Q: The target is a bacterial restriction endonuclease of the SacI family: MQALETTKDAIPLSSENIIKLIEQHLNLKGTSRLPVLIVVAAYNTAQKHLGETVASLHSHNAADSQTGAIGDIEITLVNDDKVITSYEMKDKRVSKEDIDRALQKLSVIQDKPDNYIFVTTDEITSEVQDYACSLYLETNGIEFVVLDCIGFIRHYLHLFHRLRTSFLEEYQKLILAESESSVSQPVKEAFLAMRHAVEGD

The starting minibinder is: SARRRLRRLQRRYRRARRRARDSGSEERFADALNNIQFDLFVAKRMVRIGGDLEDELRRAERDLDALERALDQ

Computed backbone of the complex, before any changes:
Amino acid sequence: MQALETTKDAIPLSSENIIKLIEQHLNLKGTSRLPVLIVVAAYNTAQKHLGETVASLHSHNAADSQTGAIGDIEITLVNDDKVITSYEMKDKRVSKEDIDRALQKLSVIQDKPDNYIFVTTDEITSEVQDYACSLYLETNGIEFVVLDCIGFIRHYLHLFHRLRTSFLEEYQKLILAESESSVSQPVKEAFLAMRHAVEGD
Amino acid sequence: SARRRLRRLQRRYRRARRRARDSGSEERFADALNNIQFDLFVAKRMVRIGGDLEDELRRAERDLDALERALDQ
Repeated sequence: MQALETTKDAIPLSSENIIKLIEQHLNLKGTSRLPVLIVVAAYNTAQKHLGETVASLHSHNAADSQTGAIGDIEITLVNDDKVITSYEMKDKRVSKEDIDRALQKLSVIQDKPDNYIFVTTDEITSEVQDYACSLYLETNGIEFVVLDCIGFIRHYLHLFHRLRTSFLEEYQKLILAESESSVSQPVKEAFLAMRHAVEGD
Repeated sequence: SARRRLRRLQRRYRRARRRARDSGSEERFADALNNIQFDLFVAKRMVRIGGDLEDELRRAERDLDALERALDQ
């Protein structure tokens, strides 16, 4: 009896329970920063296995186009400074115009990334997906893709199922480390409360 | 107009690419050809959305001038 109760209380959250927690939390207002942190936590947690690392985090500020920064998150190989992947987060639908503006940002970059990934919390139309796919040949091999934020993390947490608890800890750490202007204290507290409720504490 | 300038640069690019292929130098000039093509493609996208394409056209023209000179030699 006691060993059964101890085993039940010690069971870590399933990948799907972590996804439900994240999804519930993302439904709150003021959470536009969180998709950035989800992707960063995924990379930080799997770095030893991927051989890839987050080189920098950037804002969507248009003034930064002069610095050579591309997207919100730049990925390199470990021990390399060449950007191989760029992520751009959207809290609204991704449009063809968003993709065209990303193409313009890339035109001034000497060493372009291998792929450019939009991550959105909104619906993705087949028109936009088809447009992104069509760009591979036109750009001579830069792959554009639009991904659903929850879909991204669902695939990640099942592919790296053994890392799911480490991911949750890293994600929580990143949330709590954000400045008040980026993730408000109520949003941080809501994550902790929602996590506590799911864990049964 | 920017659209007319774009069409003119696109024609120049296609001719330069044919010249490089016909002379067996397409691989030698692959980087230049790819950079010009990319700028012209982006410029075409900017026309569609009413964006500013002056930098793309200026870079494409500069690079075409250099490529055409190299092909003349």

A: All structures and binding outcomes here are predicted from models of the target and binder together, not measured.

Q: Is the D52Y mutant predicted to retain less affinity than the starting sequence?

A: Yes, less. The binder's Asp52 lies in the loop between its second and third helices, where its backbone hydrogen-bonds to the target's Gln104. With tyrosine, no reliable bound arrangement emerges. Aspartate often stabilizes turns, so a bulky ring may disturb the loop that positions this bond.

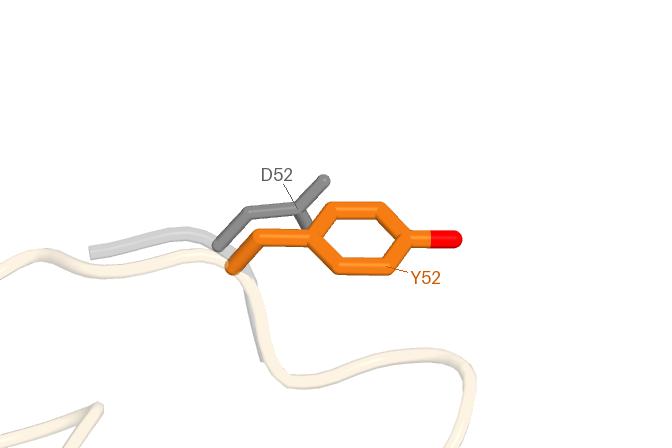
D52Y, with no target residue near enough to draw; close-ups show the old side chain in gray, the new in orange and target residues in blue. Here and below, any dashes link polar atoms that lie close in one sampled model; some don't hold up in repeat predictions, and the text doesn't count them.

Q: What is the verdict on N34S: tighter, looser or the same?

A: About the same, by prediction. Asn34, on the binder's second helix, only grazes the target's Asn140, and serine does likewise. Exchanging small polar residues at so light a contact seems to matter little.

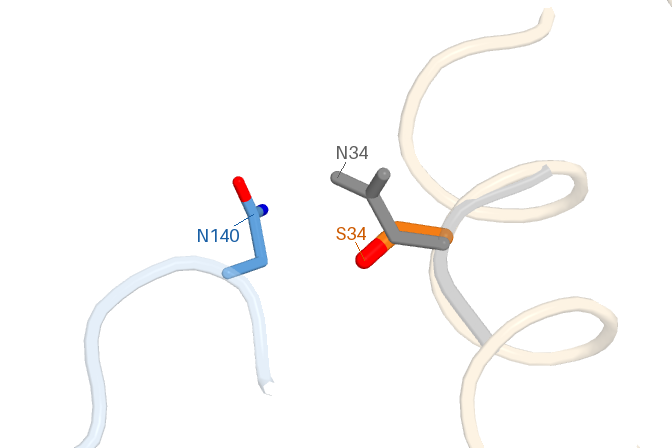
N34S with the target's Asn140.

Q: Should I prioritize R45M when choosing binders to make?

A: No, predicted binding falls. Arg45, on the second helix, rests against the target's Asp100, and the methionine mutant cannot be placed on the target with confidence. Methionine is long and flexible too, but lacks the positive charge and hydrogen-bond donors that probably suit this acidic neighbor.

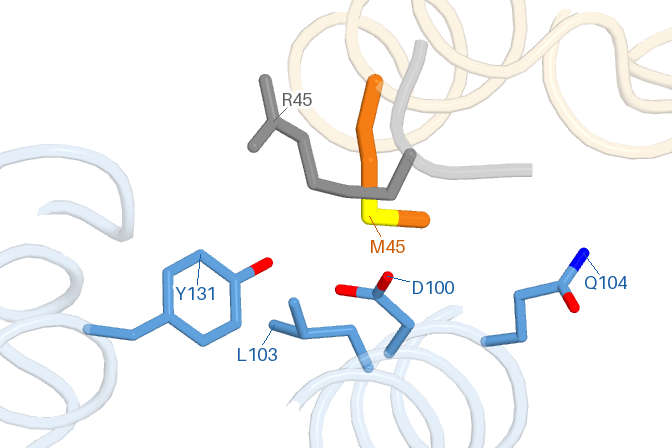
R45M with the target's Asp100, Leu103, Gln104 and Tyr131.

Q: Any binding penalty from D39N?

A: None; the prediction is a bonus. Asp39, on the second helix, just brushes the target's Ser107, whereas asparagine hydrogen-bonds to that residue's backbone. The amide can donate a hydrogen bond where a carboxylate cannot, which may explain the gain.

Nearby, the binder's Asn34 and Asn35 gain hydrogen bonds to the target's Asn140 and Lys112, respectively, and its Phe38 reaches Ile142. The binder's Ile49 and Glu56 lose their packing against Glu97 and Gln104. This mutant becomes the parent sequence.

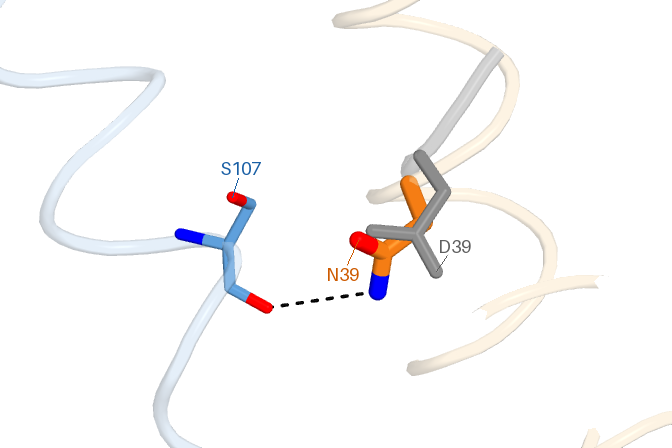
D39N with the target's Ser107.

Q: Would F41K make the binder better?

A: Probably not; it looks far worse in the predictions. Phe41, on the second helix, lies against the target's Leu103, Leu135, Glu138 and Thr139. With lysine, the modeling finds no convincing complex. A positive charge might seem a match for Glu138, but the two leucines likely need a broad nonpolar partner.

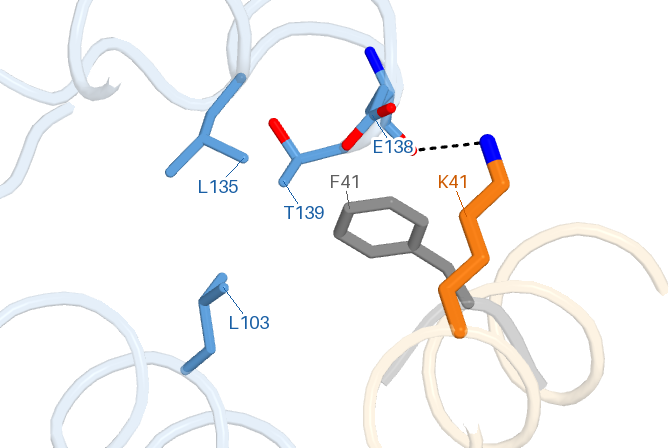
F41K with the target's Leu103, Leu135, Glu138 and Thr139.

Q: Would F38W hurt the binder's grip?

A: Yes, it is predicted to weaken binding greatly. Phe38, on the second helix, nestles among the target's Leu103, Leu106, Ser107, Lys112, Thr139 and Ile142. Tryptophan touches the same residues, but the binder's Asn34 and Asn35 lose their hydrogen bonds, and its Arg45 leaves the target's Tyr131.

New salt bridges from the binder's Arg45 to Glu138 and Arg48 to Asp100 do not compensate, nor does Ile49 returning to the target's Glu97. The larger ring may shift the helix out of its best fit.

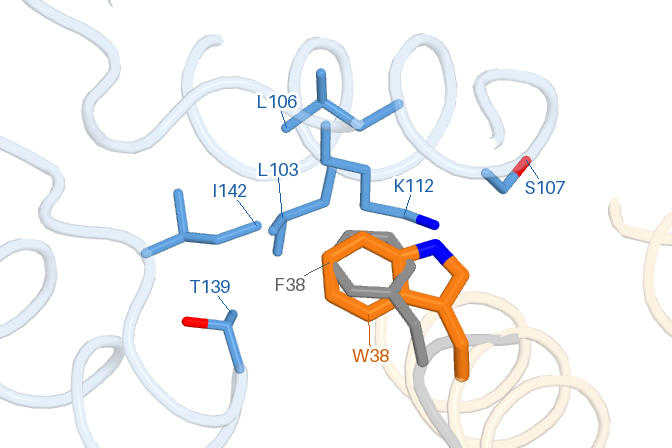
F38W with the target's Leu103, Leu106, Ser107, Lys112, Thr139 and Ile142.

Q: Does the L53G mutant retain less affinity than the parent sequence?

A: No, it is predicted to hold more. Neither leucine nor glycine at this binder loop position makes lasting contact with the target, and the binder's Glu56 even loses a hydrogen bond to the target's Ser107. The contacts do not explain the gain, though glycine's backbone freedom may ease the turn. L53G joins D39N in the parent sequence.

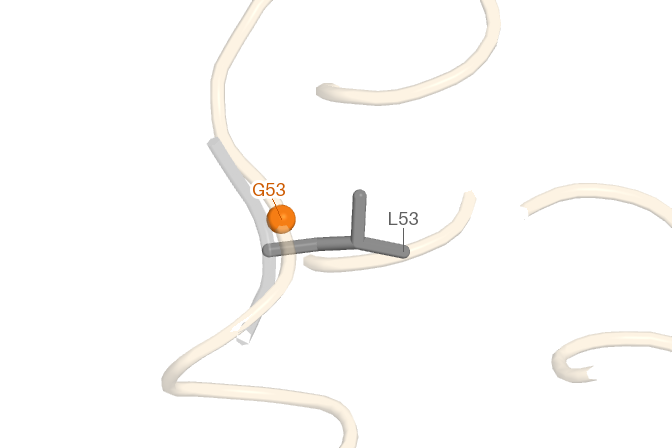
L53G, with no target residue near enough to draw.

Q: And I49N: tighter, looser or the same?

A: Looser, in the prediction. Ile49, late in the second helix, hardly meets the target's Asp100, while asparagine forms a hydrogen bond with it. That bond may be worth little in competition with water, and asparagine is generally less favorable in a helix than isoleucine.

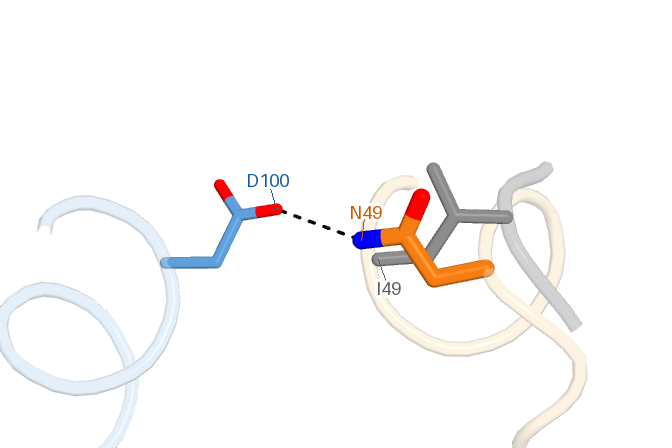
I49N with the target's Asp100.

Q: Does V42T deserve priority?

A: No, predicted binding drops sharply. Val42, on the second helix, sits against the target's Leu103 and Gln104. Threonine keeps both contacts, though the binder's Arg45 stops packing against Asp100. The two side chains have nearly the same shape, so the likely cost is placing a hydroxyl against leucine where a methyl group used to be.

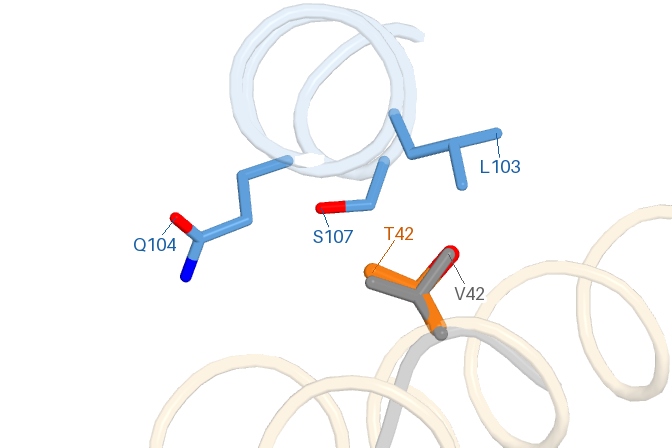
V42T with the target's Leu103, Gln104 and Ser107.

Q: Is there a penalty for F38G?

A: Yes, a large predicted one. In the current parent sequence, Phe38 contacts the target's Leu106, Ser107, Lys112 and Thr139. With glycine, no dependable binding position is found. Removing the ring presumably leaves this pocket empty, and glycine may also destabilize the helix.

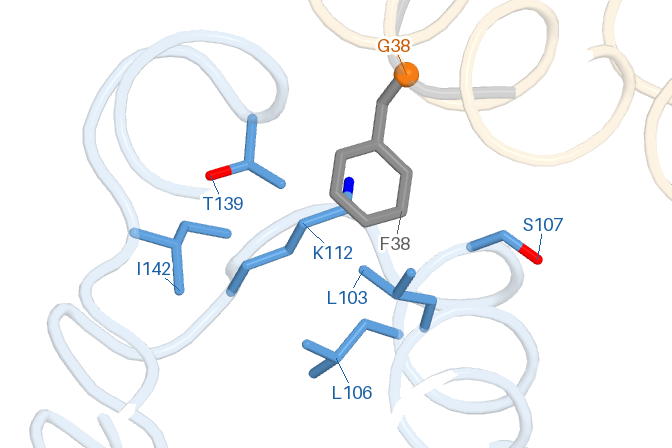
F38G laid onto the parent's pose, with the target's Leu103, Leu106, Ser107, Lys112, Thr139 and Ile142.

Q: Would F41N improve the binder?

A: Probably not; predicted binding is much worse. Asparagine trades the ring's packing against the target's Leu103, Leu135, Glu138 and Thr139 for a hydrogen bond to the Glu138 backbone. The binder's Arg45 also abandons the target's Asp100, switching its salt bridge to Glu138. Together with F41K, this suggests that polar groups cannot replace nonpolar coverage here.

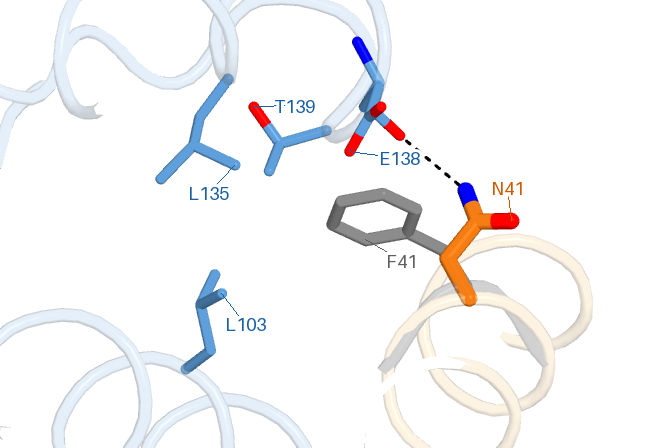
F41N with the target's Leu103, Leu135, Glu138 and Thr139.

Q: Would N35H weaken the binder's hold?

A: No, it is predicted to improve it. Asn35, on the second helix, hydrogen-bonds to the target's Lys112. Histidine keeps that bond and also leans against Gln110 in the same target loop, while the binder's Asn39 settles against Ser107. The ring seems to add contact surface without sacrificing the polar interaction. N35H is carried into the parent sequence.

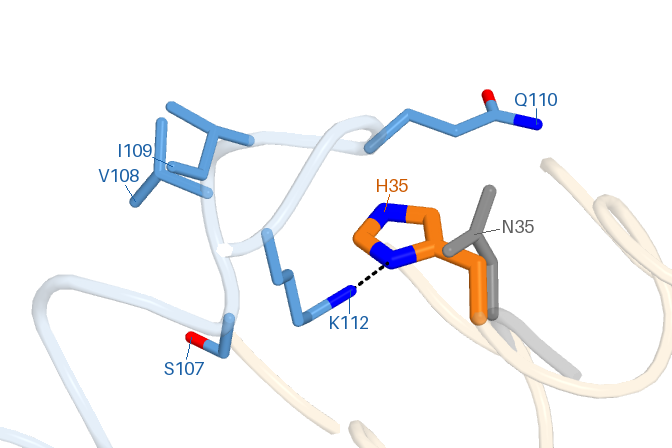
N35H with the target's Ser107, Val108, Ile109, Gln110 and Lys112.

Q: Does H35E leave less affinity than the parent sequence has?

A: Yes, much less is predicted. Glutamate forms a salt bridge with the target's Lys112 but gives up the contact with Gln110. The binder's Phe38 also loses touch with Leu103 and Ile142, and its Asn39 loses the bond to the Ser107 backbone. Pairing the charges apparently comes at the expense of the neighboring fit, which asparagine and histidine both accommodate.

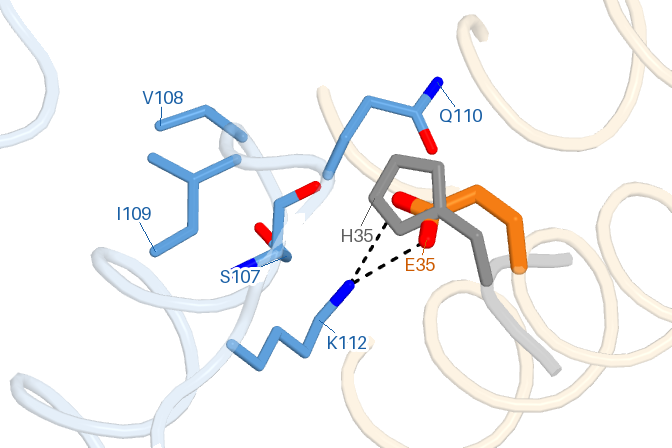
H35E with the target's Ser107, Val108, Ile109, Gln110 and Lys112.

Q: What is the verdict on F38I?

A: Far looser, as modeled. Isoleucine keeps the contacts with the target's Ser107, Lys112 and Thr139 but misses the nonpolar Leu103, Leu106 and Ile142. Considered alongside tryptophan and glycine, it suggests that this pocket needs phenylalanine's particular size and shape, beyond simple hydrophobicity.

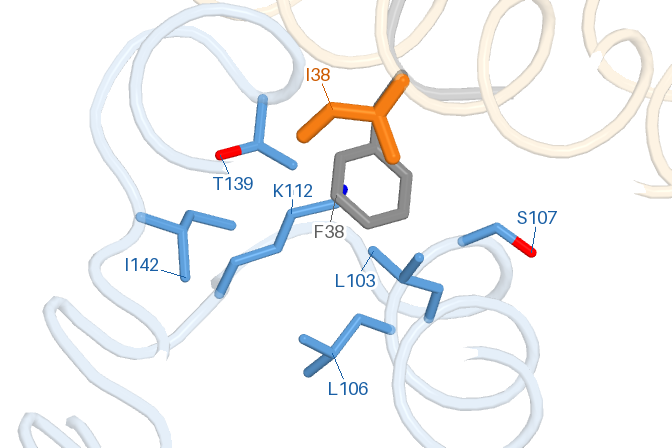
F38I with the target's Leu103, Leu106, Ser107, Lys112, Thr139 and Ile142.

Q: Should I prioritize R17E?

A: There is no particular reason to; predicted binding is about unchanged. Position 17 is on the binder's first helix, and neither arginine nor glutamate there engages the target steadily, which probably explains why reversing the charge matters so little. The parent sequence stays as it is.

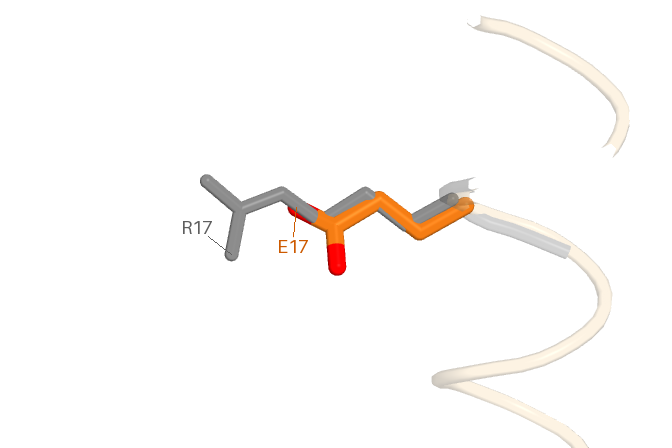
R17E, with no target residue near enough to draw.

Q: Which design comes out best overall?

A: The one carrying N35H, D39N and L53G. It is predicted to bind far better than the starting design, with a confidently modeled interface. Its sequence is: SARRRLRRLQRRYRRARRRARDSGSEERFADALNHIQFNLFVAKRMVRIGGDGEDELRRAERDLDALERALDQ

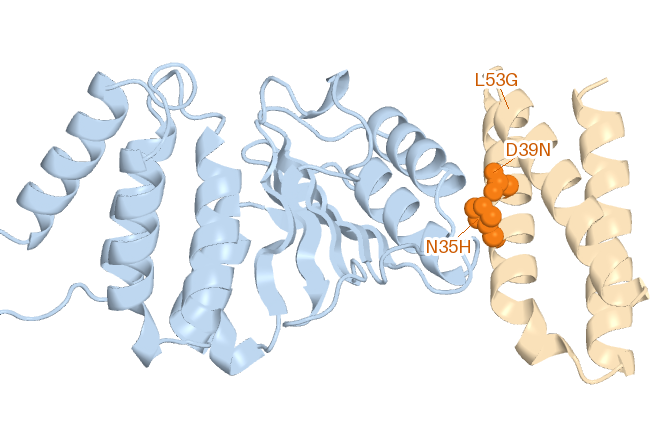
The whole final complex, with the target in pale blue, the binder in pale orange and side chains that differ from the start as orange spheres.

Q: What does this target want from a binder?

A: The predictions favor a helix with a closely fitted nonpolar center: phenylalanine at 38 in the pocket lined by the target's Leu103, Leu106 and Ile142, phenylalanine at 41 against Leu103 and Leu135, and valine at 42 against Leu103 and Gln104.

Around that center, they favor histidine at 35 for the target's Gln110 and Lys112, asparagine at 39 for the Ser107 backbone, and arginine at 45 for Asp100 and Tyr131. The binder's Gln37, Met46, Glu56 and Arg59 also make contact, though their preferences are untested. In the binder's loop, aspartate is preferred to tyrosine at 52, and glycine to leucine at 53.

The predictions argue against resizing the side chain at 38, polar residues at 41 or 42, negative charge at 35 or 39, methionine at 45 and asparagine at 49. An added hydrogen bond or salt bridge does not appear to repay the loss of good packing.